Researcher: The target is a PD-(D/E)XK nuclease-like domain-containing protein from Candidatus Arsenophonus triatominarum, possibly one domain of it. Its site spans helices, strands and loops, and the binder is a 76-residue minibinder.

Target sequence: MLKKDDFEQIELMRDSALVSELLENGEPELSIFYHTEKGTLLKIRPDWLGLYSGASFILDVKTTDDFHDFGKSVDKFGYHLQAAFYQIIAQKVFNLDIDFLFCAIGKRPECGRYPVQLGMLDEEDSEEGVIQVNHVIDALENGRETQAFATLSRPFWAKQADRKRREALVLT

Starting binder: MSRLDDYNKEVVKVLLELLARKFRRMRKNGKKIPPEQFKEVEEILKAFYEFFKEEGDDDGVDEVKFLLKILKEIAQ

Predicted starting complex, target first:
Amino acid sequence: MLKKDDFEQIELMRDSALVSELLENGEPELSIFYHTEKGTLLKIRPDWLGLYSGASFILDVKTTDDFHDFGKSVDKFGYHLQAAFYQIIAQKVFNLDIDFLFCAIGKRPECGRYPVQLGMLDEEDSEEGVIQVNHVIDALENGRETQAFATLSRPFWAKQADRKRREALVLT
Amino acid sequence: MSRLDDYNKEVVKVLLELLARKFRRMRKNGKKIPPEQFKEVEEILKAFYEFFKEEGDDDGVDEVKFLLKILKEIAQ
Repeated sequence: MLKKDDFEQIELMRDSALVSELLENGEPELSIFYHTEKGTLLKIRPDWLGLYSGASFILDVKTTDDFHDFGKSVDKFGYHLQAAFYQIIAQKVFNLDIDFLFCAIGKRPECGRYPVQLGMLDEEDSEEGVIQVNHVIDALENGRETQAFATLSRPFWAKQADRKRREALVLT
Repeated sequence: MSRLDDYNKEVVKVLLELLARKFRRMRKNGKKIPPEQFKEVEEILKAFYEFFKEEGDDDGVDEVKFLLKILKEIAQ
């Protein structure tokens, strides 16, 4: 099971004193709810919501076919938009700046074990993600006030990531 | 330590970036770190300094020195 293998890789990382401190203070799988000003209910459930020496962060575990080029997985699946959505909701609920960490786990063993790495989006990509997610939320609420569908879904975010990728390729 | 064992170095770099973003935000917003937390963070940064020094990572050493300077600027 992917969750079991992911947990075993994270447990190997916990043997490091530095990683154990990262997981020392926090809550797993905490449901966080936010009512927007227009009354839409939004929900996140981070894998880990933690505190490291006063720095608030979310840790999210991702398995990937693109371990050595994780940026491909970010673009393909819209992880920067997911990160931004979580950061926006957490900021609104806690009034805190929260950073988003990916724990990427490769799907194929290398040298007898699954590779694991931690990473963060750079601040520019994080800020762009926040702008896009706020725009999407605003458009959803303004364009759908007569329809009772208030759930943001992953297919919508995946479609936006694909459009953004195509636009970037054209501009570069 | 093999290339696959660089995970500890990458973890330390991520932790350092977390603190760096926190400190830059505090300085930008004029916020100050309380004395109890200052001591705790200073000890962590000193441990990162020794880690990068032992690894021979001069860029890491320089980054820690820079963050210690910012930490003094946001001290209460």

Modeller: Every structure and binding outcome here is predicted from a modelled interface, not measured. On the binder's first helix, V11, V14, L15, L18 and L19 cover a largely hydrophobic surface that includes target L18, Y52, F57, L118 and M120. Further along, binder R21 and R25 form salt bridges with target D99, and binder R24 with target E123. Each mutant is compared with the parent, the best design so far.

Researcher: Is L to M at position 19 likely to gain or lose affinity?

Modeller: It is predicted to lose affinity, so the parent stays. Methionine rests on target Y52 as leucine does, but binder R21 loses its salt bridge to target D99, suggesting an indirect cost.

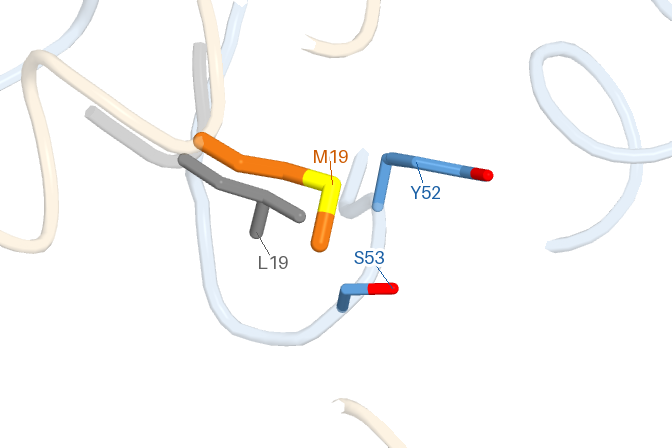
L to M at position 19, with the old side chain gray, the new one orange, and target Y52 and S53 blue. The close-ups each come from a single predicted structure, whose polar contacts are dashed; the discussion ignores those that don't recur across predictions.

Researcher: Would Q to D at position 37 with F to E at position 48 bind more weakly or more strongly?

Modeller: Far more weakly, by prediction. Both original residues sit on the second helix, Q37 grazing target S53 and G54, and F48 grazing target L18 and Y52. The mutant has no reliable pose. Charge beside a hydrophobic patch may be costly, but neither substitution is isolated.

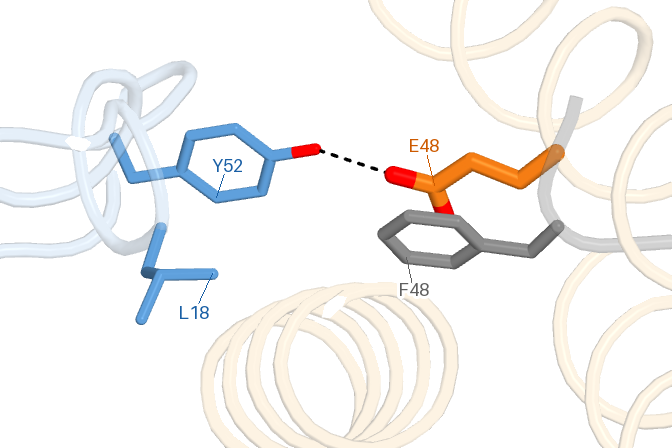
F to E at position 48, near target L18 and Y52.

Researcher: With E to D at position 17 and F to N at position 48, would binding strengthen?

Modeller: No, it is expected to weaken sharply. In the parent, E17 lies against target M120. Aspartate has less reach, and asparagine removes an aromatic ring. Either could matter, but the mutant cannot be placed with confidence.

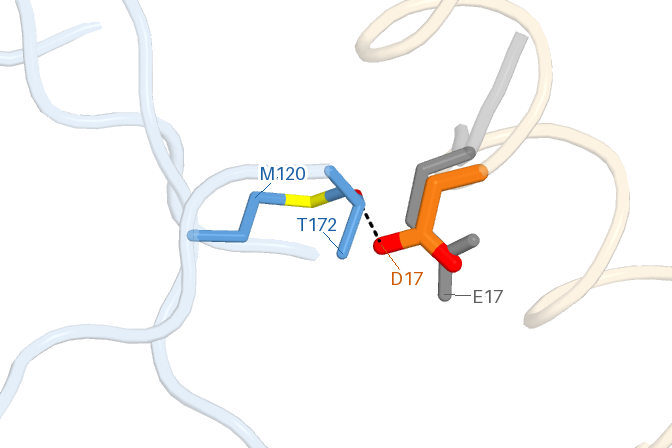
E to D at position 17, with target M120 and T172.

Researcher: Does K to Y at position 22 with Q to M at position 37 reduce the binder's hold?

Modeller: Yes, the predicted hold is greatly reduced. Binder K22 touches target G54 and A55 and hydrogen-bonds to the G54 backbone. A bulky ring may not fit there, though the uncertain pose and the second substitution leave the cause open.

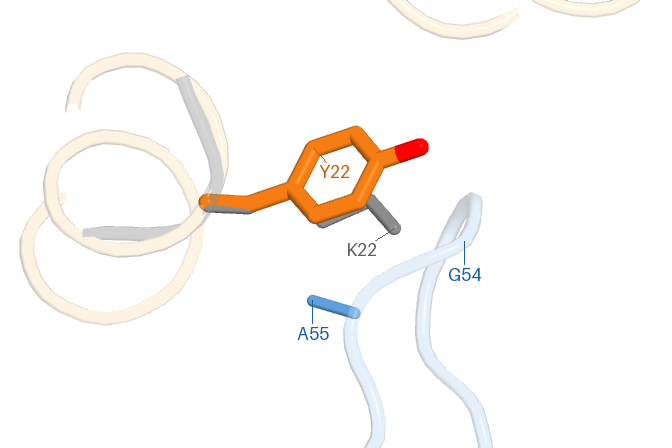
K to Y at position 22, overlaid on the parent's pose beside target G54 and A55.

Researcher: Does R to H at position 24 make the binder stick better?

Modeller: No, modelled binding is far worse, and no dependable pose emerges. Histidine is shorter and mostly neutral, so it probably cannot replace arginine's salt bridge to target E123.

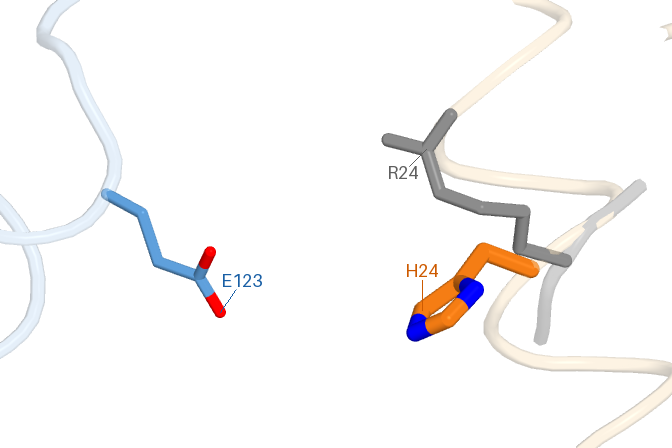
R to H at position 24, with target E123.

Researcher: Does L to I at position 19 with R to K at position 25 bind more tightly than the parent?

Modeller: No, less tightly in the model. Isoleucine keeps target Y52 and adds S53. Lysine keeps the contact with target D97 and the D99 salt bridge, adding a hydrogen bond to the D97 backbone. Binder R21 leaves target E123, but these contacts do not clearly explain the decline.

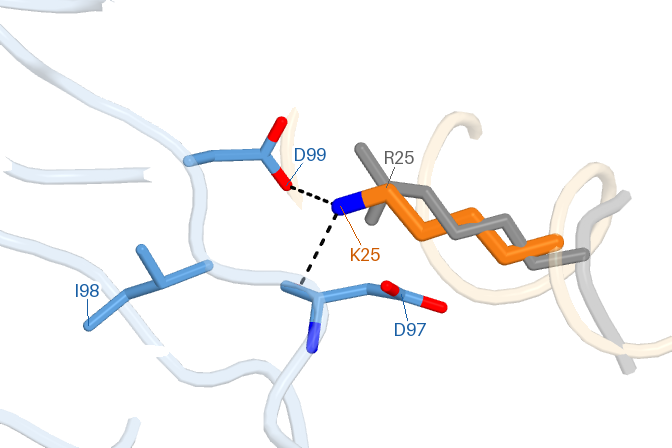
R to K at position 25, with target D97, I98 and D99.

Researcher: Is K to R at position 22 likely to gain or lose affinity?

Modeller: Likely neither; predicted affinity holds, and the starting design remains the parent. Arginine preserves lysine's contacts with target G54 and A55, and its extra hydrogen bond to the target S53 backbone brings no evident benefit.

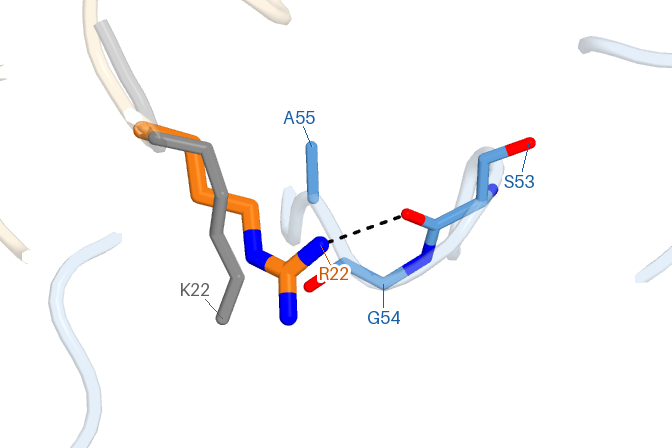
K to R at position 22, beside target S53, G54 and A55.

Researcher: Would K to N at position 22 make binding weaker or stronger?

Modeller: Stronger, by prediction, and this mutant becomes the parent. Asparagine keeps target A55 but gives up G54, including the hydrogen bond, while binder R21 stops touching target E123. Those losses do not explain the gain, but they suggest the G54 bond is dispensable.

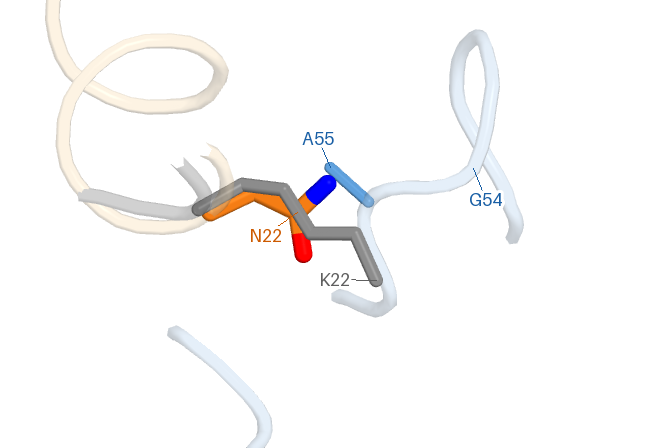
K to N at position 22, beside target G54 and A55.

Researcher: If this new parent carried F to I at position 48, would binding strengthen?

Modeller: No, computed binding weakens greatly. In this parent F48 rests against target L18, whereas isoleucine makes no lasting target contact. Being hydrophobic seems insufficient without the ring's reach.

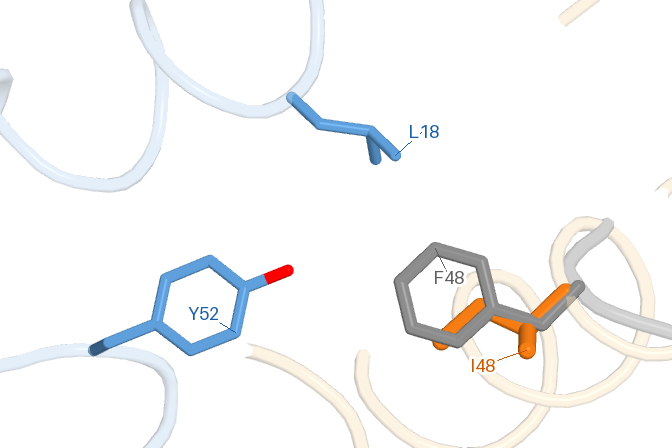
F to I at position 48, with target L18 and Y52.

Researcher: Does R to L at position 21 with Q to W at position 37 loosen the hold?

Modeller: Yes, the expected hold is far looser, with no trustworthy pose. The parent's R21 lies against target D99 and M120 and hydrogen-bonds to the L121 backbone, which a leucine side chain cannot do. Tryptophan might also crowd the target loop at S53 and G54.

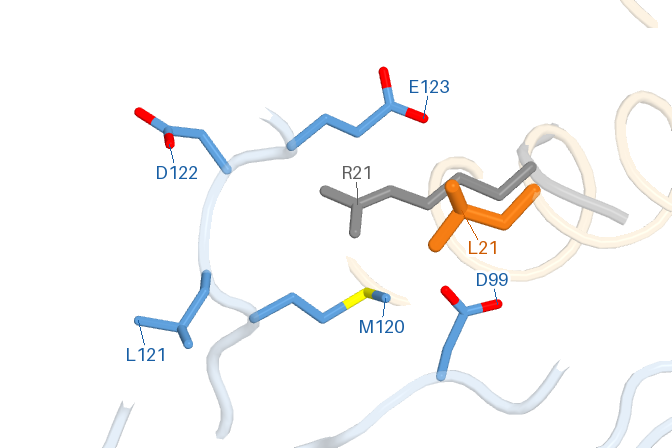
R to L at position 21, overlaid on the parent's pose near target D99, M120 and L121.

Researcher: Does L to F at position 18 with F to L at position 48 improve binding?

Modeller: No, predicted binding is much worse. Binder L18 nestles among target Y52, A55, F57 and D99, where phenylalanine may be too bulky, while leucine at position 48 may fall short of target L18. With the pose unresolved, both remain guesses.

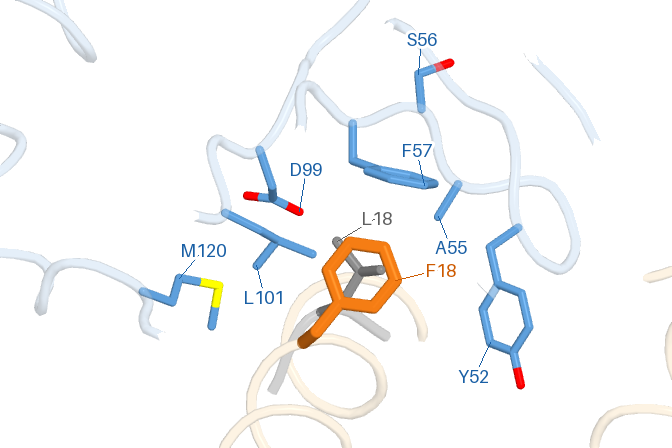
L to F at position 18, among target Y52, A55, F57 and D99.

Researcher: Does L to Y at position 15 with L to S at position 19 bind more tightly?

Modeller: No, far less tightly in the model, which finds no convincing pose. Binder L15 meets target L18, L22 and Y52, and binder L19 also covers Y52. Enlarging one leucine while making the other small and polar plausibly spoils this hydrophobic fit.

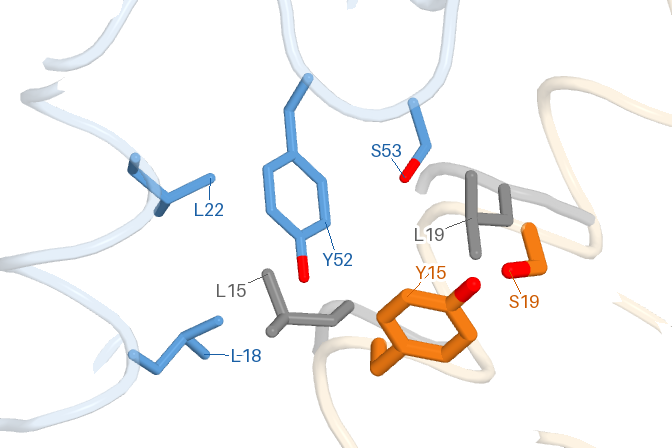
L to Y at position 15 and L to S at position 19, with target L18, L22, Y52 and S53.

Researcher: Should R to M at position 21 with I to W at position 44 gain or lose affinity?

Modeller: A large loss is predicted, and the placement is uncertain. Methionine cannot reproduce arginine's hydrogen bond to the target L121 backbone. Binder I44, on the second helix, only skims target Y52 and S53, but tryptophan's bulk could contribute too.

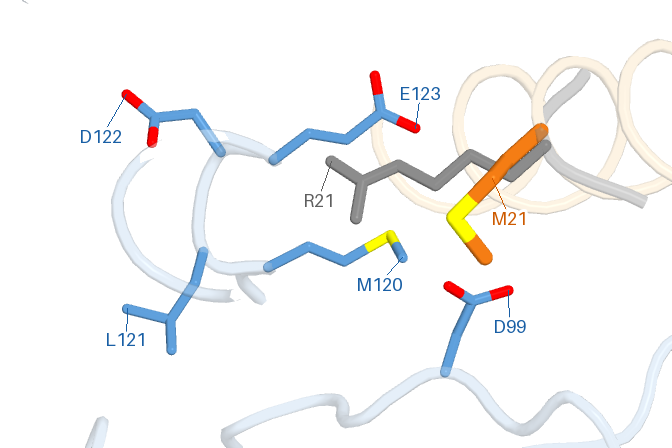
R to M at position 21, overlaid on the parent's pose near target D99, M120 and L121.

Researcher: Would L to M at position 18 bind more weakly or more strongly?

Modeller: More weakly, as computed. Methionine keeps leucine's partners and adds target L101 and M120. However, binder R21 trades target D99 for E123, and binder E17 comes close to that same negatively charged E123. Repulsion and methionine's flexibility may outweigh the extra packing.

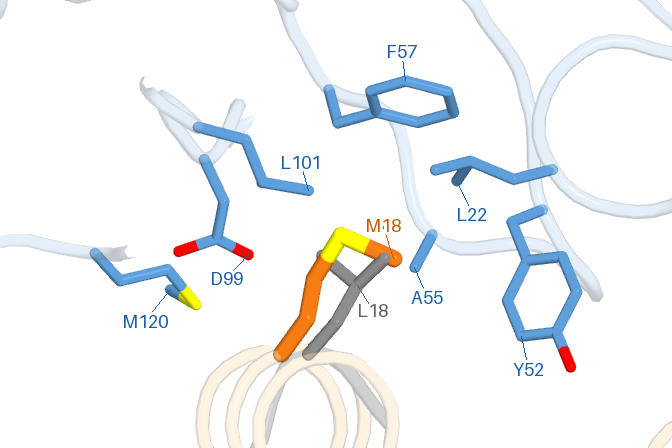
L to M at position 18, among target Y52, F57, L101 and M120.

Researcher: With R to N at position 21, would binding get stronger?

Modeller: No, it is predicted to weaken greatly. Asparagine touches and hydrogen-bonds to target D99 but loses M120 and the L121 backbone. The pose shifts: binder Y7 gains a hydrogen bond to target E21, while binder V14 and L15 lose target M120 and L22, respectively. Arginine's long reach probably helps seat the helix.

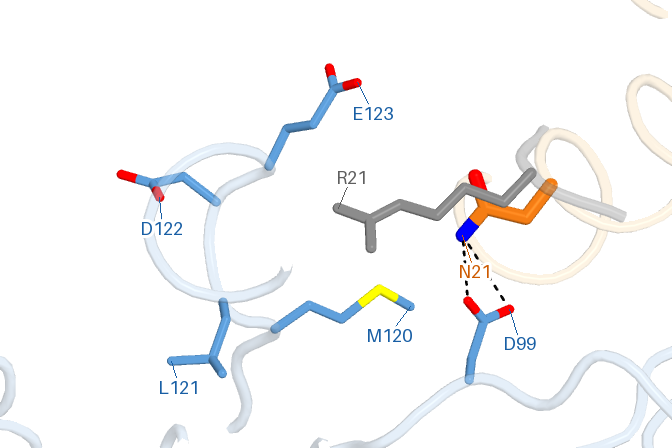
R to N at position 21, with target D99, M120 and L121.

Researcher: Does V to N at position 11 with F to A at position 23 reduce the hold?

Modeller: No, the predicted hold becomes much firmer, and both substitutions pass into the parent. Where valine touches target L18, asparagine lies against target Q117 and L118 and hydrogen-bonds to the backbone of V116 and L118. Binder V14, L15 and Q37 gain contacts with target G119, L118 and S53, respectively.

An amide can both donate and accept hydrogen bonds, which plausibly suits this strand's backbone. Position 23 has no steady target contact before or after, but alanine could alter how the helices settle, so neither substitution earns sole credit.

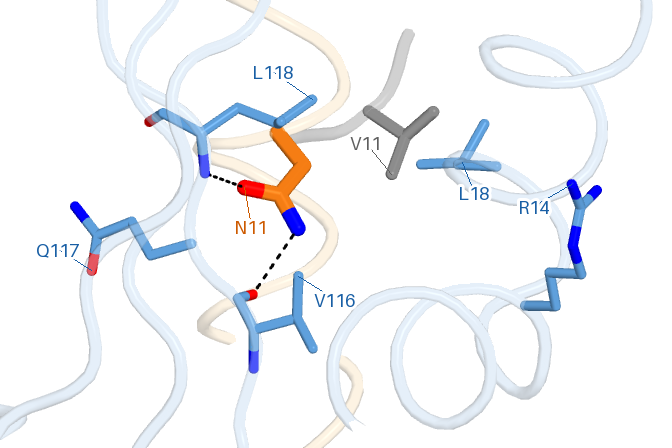
V to N at position 11, with target L18, V116, Q117 and L118.

Researcher: Does E to N at position 40 bind more tightly than that parent?

Modeller: No, about as tightly by prediction, so E40 stays. Either side chain merely brushes target S53 from the second helix, which may be why the charge matters little.

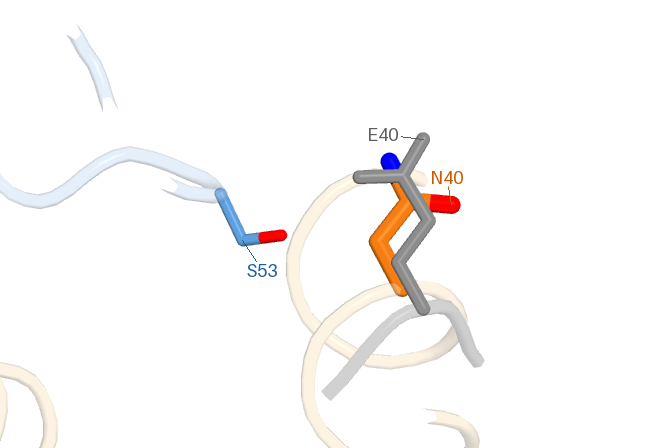
E to N at position 40, beside target S53.

Researcher: Which design is best overall?

Modeller: The one with V to N at position 11, K to N at position 22 and F to A at position 23. Its interface is modelled confidently, and its predicted binding is far better than the starting design's.

Final binder: MSRLDDYNKENVKVLLELLARNARRMRKNGKKIPPEQFKEVEEILKAFYEFFKEEGDDDGVDEVKFLLKILKEIAQ

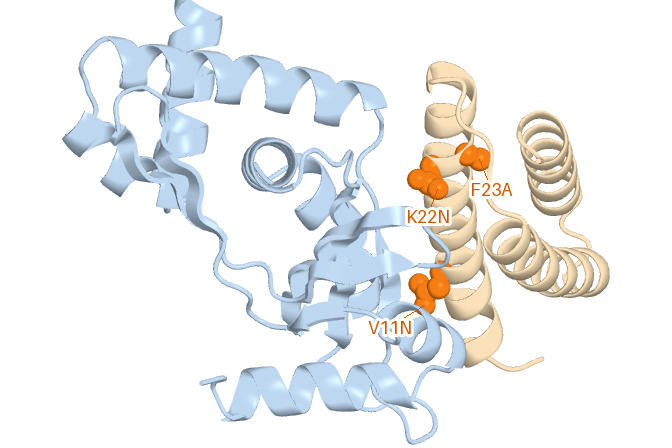
The final complex, with the target pale blue, the binder pale orange, and side chains that differ from the start as orange spheres.

Researcher: What does this target want from a binder?

Modeller: The predictions favor a hydrophobic face on the first helix, with V14 and leucines at positions 15, 18 and 19 covering the surface around target Y52, L118 and M120. The second helix supports it, with binder Q37, I44 and the aromatic F48 meeting target S53, Y52 and L18, respectively.

Around that face, they favor polar groups that reach backbone or acidic partners: binder N11, introduced together with A23, along target V116 to L118; binder R21 spanning target D99 and L121; and binder R25 beside target D99. Asparagine fares better than lysine or arginine at position 22. Arginine fares better than histidine at position 24, although its salt bridge is not among the final contacts.

The predictions argue against shortening binder R21, removing the F48 ring or replacing the central leucines, even with methionine. Extra contacts alone do not ensure better predicted binding.